# Substitutions in a minibinder against a MazG domain protein

The starting design is a 69-residue minibinder that lays three helices against a mostly helical surface of its target, the NTP pyrophosphohydrolase MazG putative catalytic core domain-containing protein.

Target sequence: MSINNLEVFEVARIADSLTHLQATIYRGNVEAGWWKNIATGVAHPRGDVTLILSKLALVHSEVSEAVEGVRKGLLDDHLKERPMAEVELADAIIRAFDLAGHEGWDLAGAIIEKLYYNSKRADHKIENRMAEGGKKA

Starting design: SMLDTMERVVRNMSREQKYDFRERMIENLEELEAAGDPEYAEEIRFLRELLRRMNRILAEDEAEGGEEQ

Modelled complex:
């Protein structure tokens, strides 16, 4: 089933948790100096296409590492009781939330909206198959 | 707060999704109120306030939609 089976309060808790996670990740990286030019101390601006593309490339690199982990059946080098793919996907998610925090993107809202959108399409496909059989038969 | 988060989420929804989500909010509120369990007091209060914000948002959308861009 889908997000349509969740109570609104549960959806709100998910959205709020994701929003809090994004802020926590981004603030931590800001404090660690990852969002400024090291040589000048100047904060990186929002909307810098080259910077955004580089951060997205890093997200992609984590997914590529996850693929390798699955292919070779590897455990993570640092979190040694976890599959490498699990950790690399976590890293990809962390990087995505960090970028979103910097850019002011609403990932929590986008995720919730997409889940509703996706569930609506799936429901329509199921109903169409049932209606087609019933009506035409 | 969760209310501020959900107001942001709802405001960015399409008009169709806003109406669908409001219907879900109403259904959830009715279910919780019918249950009569005091443990749900916080959820009921949240839903009532969110519904008030939703109605305000939809009223704004209707005013703007009358001038459709």
């Amino acid at each position: 089933m889908s997000i349509n089976n969740l109570e609104v309060f549960e959806v709100a808790r998910i959205a709020d948790s994701l929003t809090h996670l994004q802020a926590t990740i981004y603030r931590g990286n800001v404090e660690a100096g990852w969002w400024k030019n090291i040589a000048t101390g100047v904060a990186h601006p929002r909307g810098d296409v080259t910077l955004i593309l580089s951060k997205l490339a890093l997200v992609h690199s984590e997914v590529s590492e996850a693929v390798e982990g699955v292919r070779k059946g590897l455990l993570d080098d640092h979190l040694k009781e976890r599959p490498m793919a699990e950790v690399e996907l976590a890293d990809a998610i962390i990087r995505a939330f960090d970028l979103a925090g910097h850019e002011g993107w609403d990932l929590a809202g986008a995720i919730i909206e997409k889940l509703y959108y996706n569930s609506k399409r799936a429901d329509h496909k199921i109903e169409n198959r049932m209606a087609e059989g019933g009506k035409k038969a | 707060s969760m209310l501020d988060t959900m107001e942001r989420v709802v405001r960015n929804m399409s008009r169709e999704q806003k109406y669908d989500f409001r219907e879900r909010m109403i259904e959830n509120l009715e279910e919780l109120e019918a249950a009569g369990d005091p443990e749900y007091a916080e959820e009921i209060r949240f839903l009532r306030e969110l519904l008030r914000r939703m109605n305000r948002i939809l009223a704004e959308d209707e005013a703007e939609g009358g001038e459709e861009q």

On the binder's first helix, Met2, Thr5, Met6 and Val9 cover a strip of the target that includes Phe9, Ala12, Ala15 and Gly109, while Arg8 forms a salt bridge with target Asp106. The second helix sets Phe21, Met25 and Asn28 around target Val8, and the third brings Glu43 and Phe46 against target Phe9.

All structures and outcomes here come from computational prediction, and none is a laboratory measurement. Each candidate is built on the incumbent, the best design so far, and compared with it. Substitutions are always in the binder.

## Asp20 to Gln

Predicted affinity is essentially unchanged. Asp20, on the second helix, forms a salt bridge with target Lys120, which the neutral glutamine only grazes. A new hydrogen bond from the backbone of binder Ser14 to target Glu113 may offset the loss. The starting design remains the incumbent.

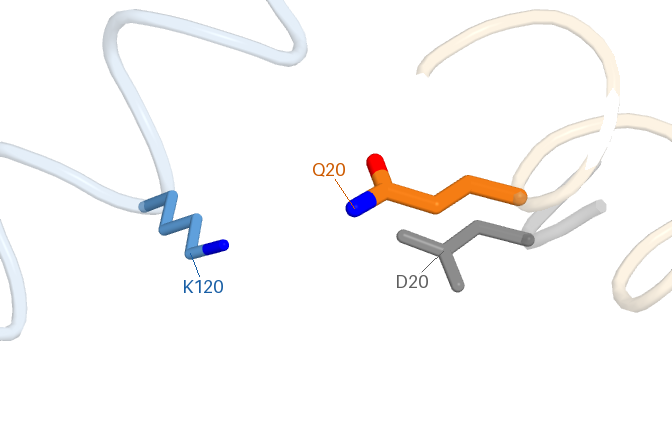
Asp20 to Gln beside target Lys120, with the old side chain in gray, the new one in orange and the target residue in blue. Each close-up shows one of several predicted models, with close polar atoms joined by dashes; only those that persist from model to model count as bonds in the text.

## Met2 to Trp and Glu31 to Asn

This candidate is expected to be a much weaker binder. In the incumbent, Met2 rests against target Phe9, Ala12, Arg13 and Asp16, and Glu31 lies near the like-charged target Glu7. Neither replacement can be placed reliably. Tryptophan may be too bulky for the methionine's site, but the two effects cannot be separated, and both substitutions are dropped.

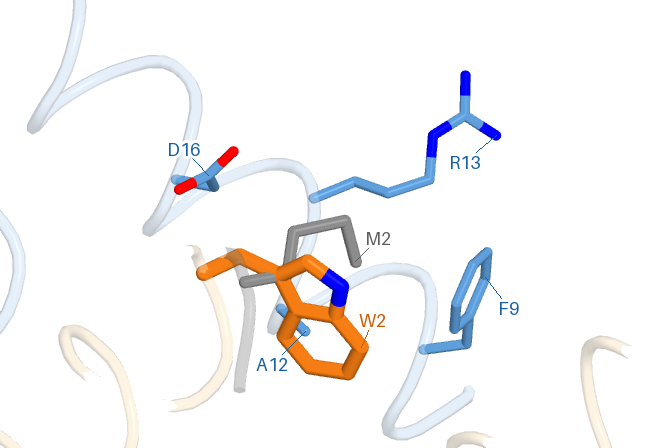
Met2 to Trp, overlaid on the incumbent's pose, with target Phe9, Ala12, Arg13 and Asp16.

## Phe46 to Lys

Predicted affinity is lower. Phe46, on the third helix, covers target Phe9 and Ala12, a nonpolar patch that probably suits an aromatic ring better than a charge. The lysine's placement is uncertain, and Phe46 stays.

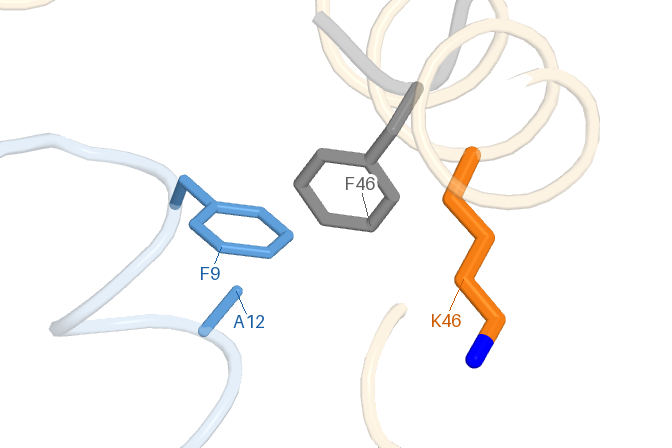
Phe46 to Lys, with target Phe9 and Ala12.

## Glu16 to Asn

A much weaker binder is expected. Glu16, early in the second helix, only brushes target Lys120, and the candidate yields no dependable binding geometry. Losing a negative charge near that lysine could matter, but so light a contact does not explain so large a drop. Glu16 is retained.

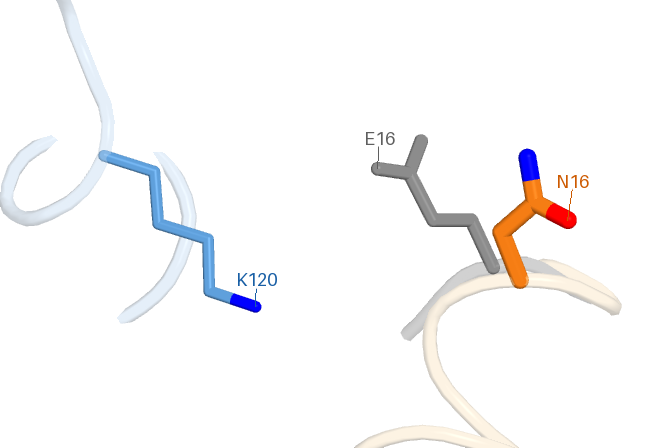
Glu16 to Asn, with target Lys120.

## Tyr40 to Lys

Predicted affinity is higher, and this candidate becomes the incumbent. Neither residue at this loop position makes a lasting contact with the target, so the effect is presumably indirect. Elsewhere, the backbone of binder Ser14 gains a hydrogen bond to target Glu113. Around target Glu7, binder Asn28 loses a hydrogen bond and Glu43 replaces Glu31 as the nearby like charge. These mixed shifts offer no clear explanation.

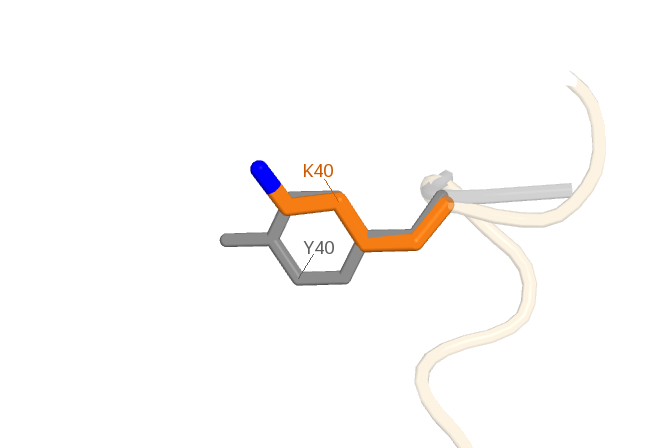
Tyr40 to Lys, with no target residue near enough to draw.

## Arg8 to Tyr and Asn28 to His

Predicted affinity is far lower. Arg8 pairs with target Asp106 and hydrogen-bonds to target Thr19, while Asn28 touches target Glu7 and Val8 and bonds to the latter's backbone. Tyrosine cannot supply the salt bridge, and histidine may fit the asparagine's site poorly. With both new positions uncertain and neither substitution tested alone, the cause stays open. Neither is kept.

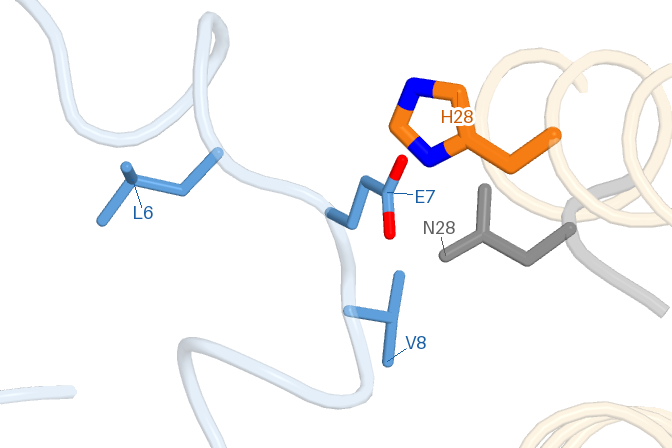
Asn28 to His, with target Leu6, Glu7 and Val8.

## Asp20 to Gln, with Lys40 present

On this incumbent, the substitution is expected to give a much weaker binder. The salt bridge to target Lys120 is again given up, and now the modelled arrangement is unreliable. The same change was neutral in the starting design, so context matters. One possibility is that the binder's Ser14 hydrogen bond, already present here, can no longer arrive as compensation. The incumbent stands.

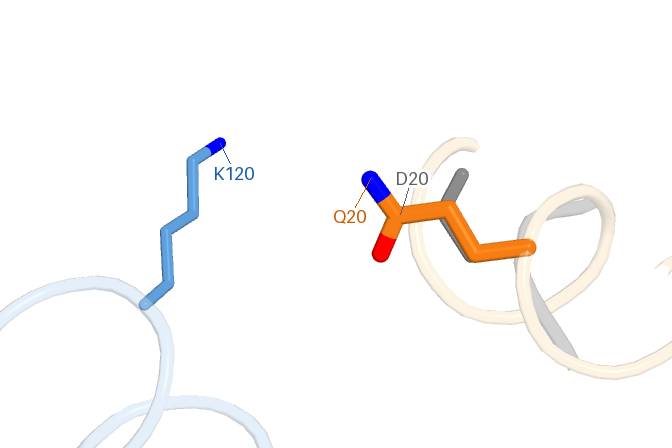
Asp20 to Gln, with target Lys120.

## Asp20 to Gln and Met25 to Val

This candidate is expected to be a stronger binder, and both substitutions join Lys40 in the incumbent. Gln20 hardly reaches target Lys120, and Val25 sits against target Val8 as methionine did. Binder Ser14 adds a hydrogen bond to target Glu113 and binder Gln17 meets target Tyr116, though binder Asn28 loses touch with target Glu7.

Only Val25 distinguishes this candidate from the previous one, so it accounts for the recovery when Gln20 is present. The shorter side chain may let the second helix settle more favorably, but its effect alongside Asp20 is untested.

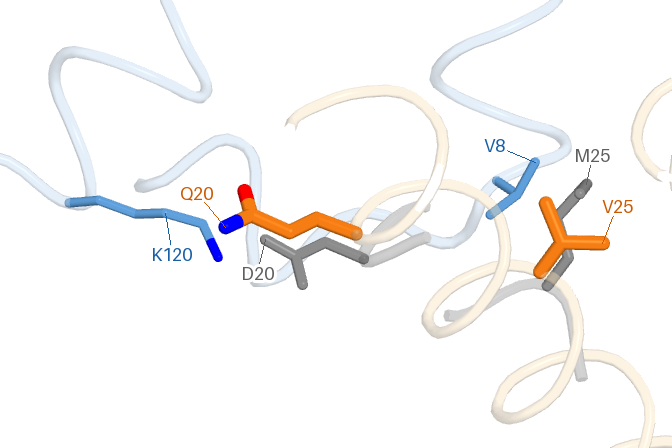
Met25 to Val and Asp20 to Gln, with target Val8 and Lys120.

## Arg24 to Met

Predicted affinity holds about level. Arg24, on the second helix, hydrogen-bonds to target Asn4 and leans on Asn4, Val8 and Tyr116. Methionine keeps only the Tyr116 contact, while binder Gln17 gains a possibly compensating hydrogen bond to target Lys120. Arg24 stays, though its polar contact appears dispensable.

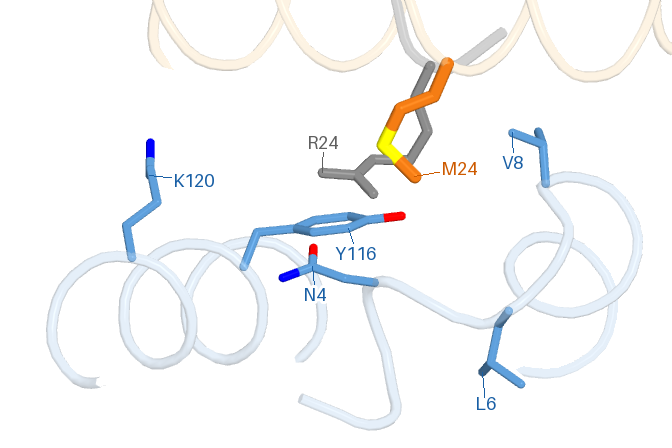
Arg24 to Met, with target Asn4, Leu6, Val8, Tyr116 and Lys120.

## Asn28 to Glu

The candidate is expected to be a far weaker binder. Glutamate preserves both the packing and the backbone hydrogen bond at target Val8, but it also meets target Glu7, where like charges plausibly repel. Farther off, binder Asn12 loses its bond to target Asp106, and binder Met13 and the Ser14 backbone lose contacts with target Glu113. Asn28 remains.

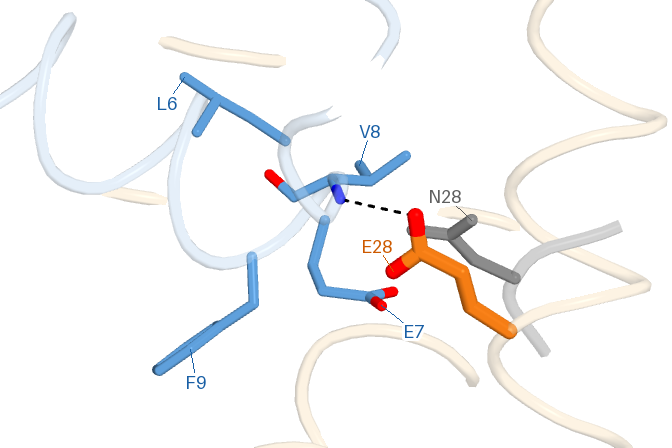
Asn28 to Glu, with target Leu6, Glu7, Val8 and Phe9.

## Gln20 to Ala

There is no appreciable change in predicted affinity. Gln20 only skims target Lys120, and alanine makes no persistent contact, suggesting that the glutamine contributes little here. Binder Asn28 regains contact with target Glu7, but the incumbent is not displaced.

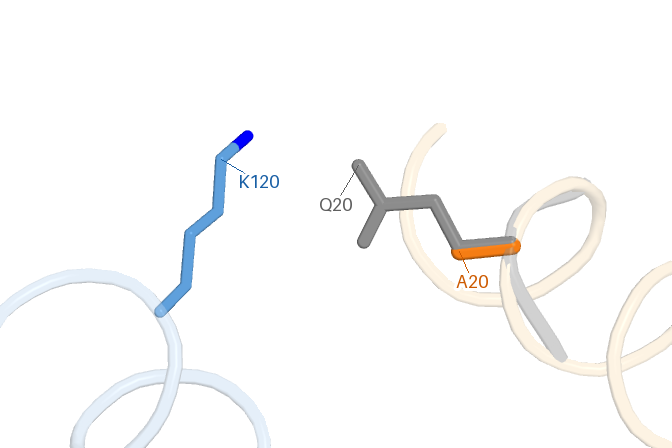
Gln20 to Ala, with target Lys120.

## Gln17 to Thr

Predicted affinity is higher, and Thr17 is carried forward. Gln17, early in the second helix, lies against target Glu113 and Tyr116. Threonine gives up Tyr116 but stays against Glu113 and adds a hydrogen bond to it. A hydroxyl on a short side chain suits that carboxylate, which may outweigh binder Arg24's lost packing against target Asn4 and Tyr116.

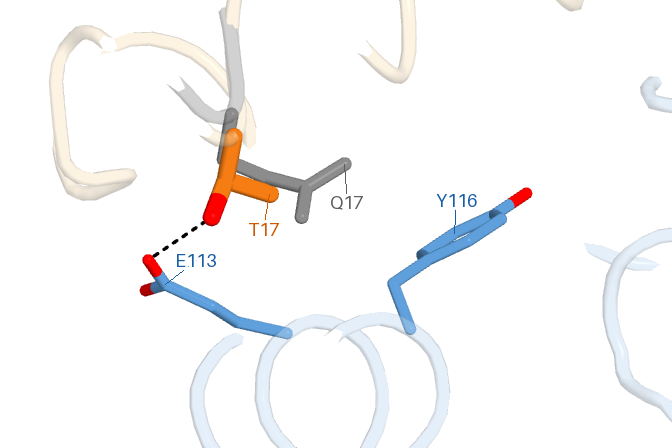
Gln17 to Thr, with target Glu113 and Tyr116.

## Glu43 to Leu

This is expected to be a much weaker binder. Glu43, on the third helix, touches target Phe9 close to the like-charged target Glu10. Leucine keeps the Phe9 contact and removes that repulsion, which would ordinarily seem helpful. Binder Asn28 slips off target Glu7, but the contacts do not account for the size of the loss. Glu43 stays.

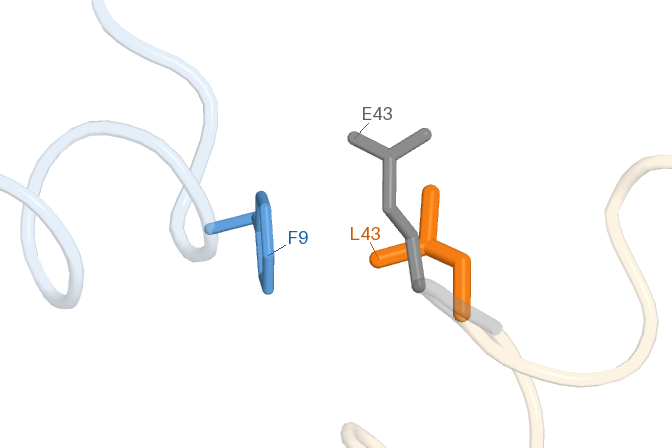
Glu43 to Leu, with target Phe9.

## Asn28 to Leu

Predicted affinity is lower. Leucine lies against target Val8 and Phe9 rather than Glu7 and Val8, and its side chain cannot hydrogen-bond to the Val8 backbone. The extra nonpolar contact apparently fails to repay that bond. Binder Met2 also loses contact with target Phe9, and Asn28 is kept.

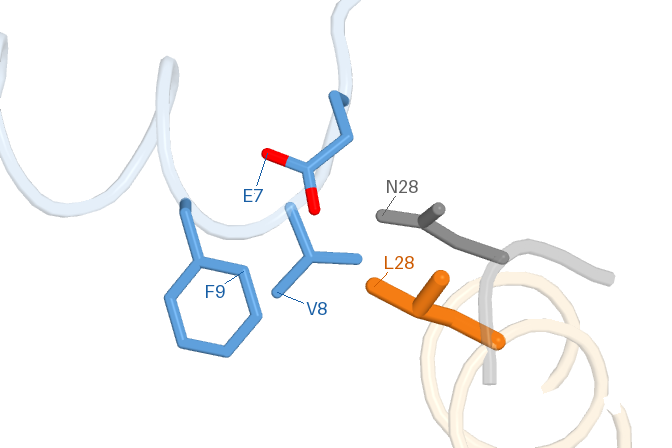
Asn28 to Leu, with target Glu7, Val8 and Phe9.

## Met6 to Phe

Here predicted affinity is much lower. Met6 touches target Ala12, whereas phenylalanine also reaches Val11 and Ala15. Its neighbors shift, however: binder Thr5 moves from target Ala15 to Thr19, and binder Arg8 loses its hydrogen bond to target Thr19 and its packing against Asp106. The ring probably displaces the first helix, and Met6 stays.

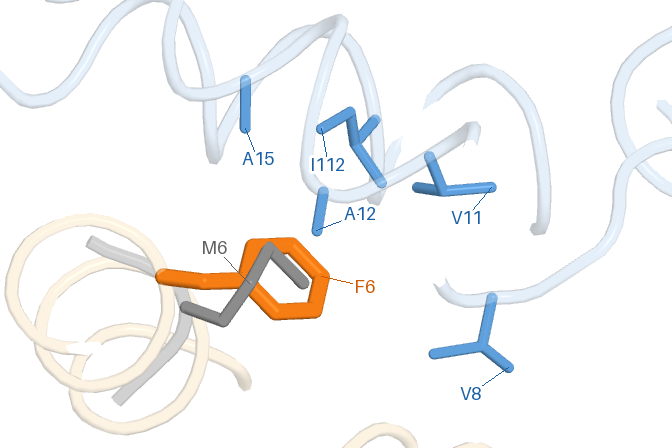
Met6 to Phe, with target Val8, Val11, Ala12, Ala15 and Ile112.

## Thr17 to Pro

A weaker binder is expected. Lacking a hydroxyl, proline loses the hydrogen bond to target Glu113 and scarcely contacts it. Binder Arg24 recovers contacts with target Asn4 and Tyr116, apparently too little to compensate. Thr17 is retained.

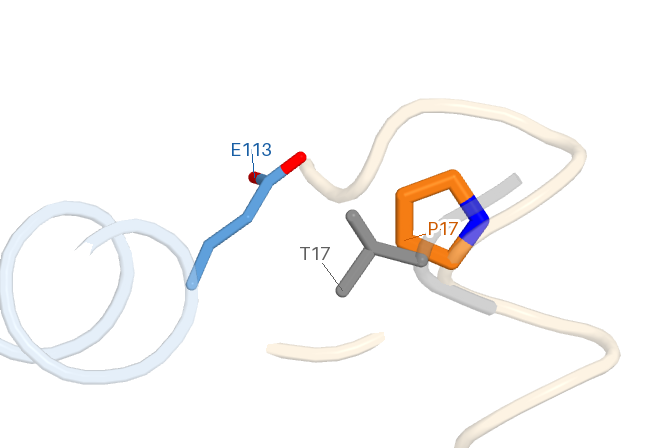
Thr17 to Pro, with target Glu113.

## Gln17 to Thr, Asp20 to Gln, Met25 to Val and Tyr40 to Lys together

The best design overall carries these four substitutions. It is expected to be a much stronger binder than the starting design, and its interface is predicted with confidence.

Final design: SMLDTMERVVRNMSRETKYQFRERVIENLEELEAAGDPEKAEEIRFLRELLRRMNRILAEDEAEGGEEQ

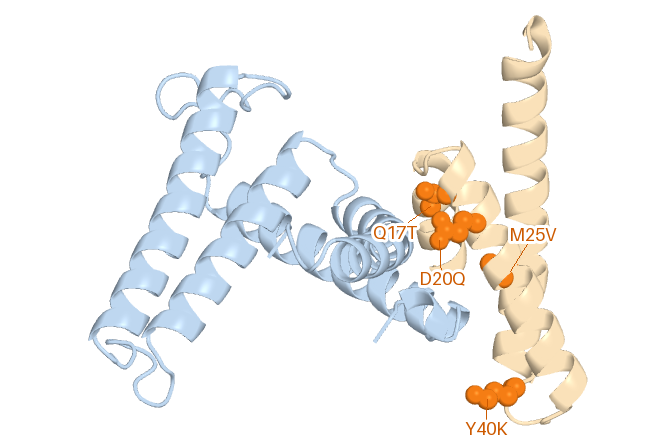
The whole final complex, with the target in pale blue, the binder in pale orange and side chains that differ from the start as orange spheres.

The predictions favor nonpolar cover for target Val8, Phe9 and Ala12, supplied by binder Met2, Met6, Phe21, Val25, Phe46 and Leu47. Fit seems to count for more than size, with methionine preferred to phenylalanine at position 6 and, alongside Gln20, valine to methionine at 25.

Around that patch, they favor well-matched polar groups: binder Ser14 and Thr17 for target Glu113, and a neutral amide at binder position 28 for the target's Val8 backbone. The final model also pairs binder Arg8 with target Asp106 and binder Glu16 with target Lys120. The binder's Lys40 and Glu43 are preferred for unclear reasons, while position 24 tolerates methionine and position 20 depends on its surroundings.

The predictions argue against an aromatic ring at binder position 6, proline at 17, glutamate or leucine at 28 and lysine at 46, and they favor leaving the glutamates at 16 and 43 in place.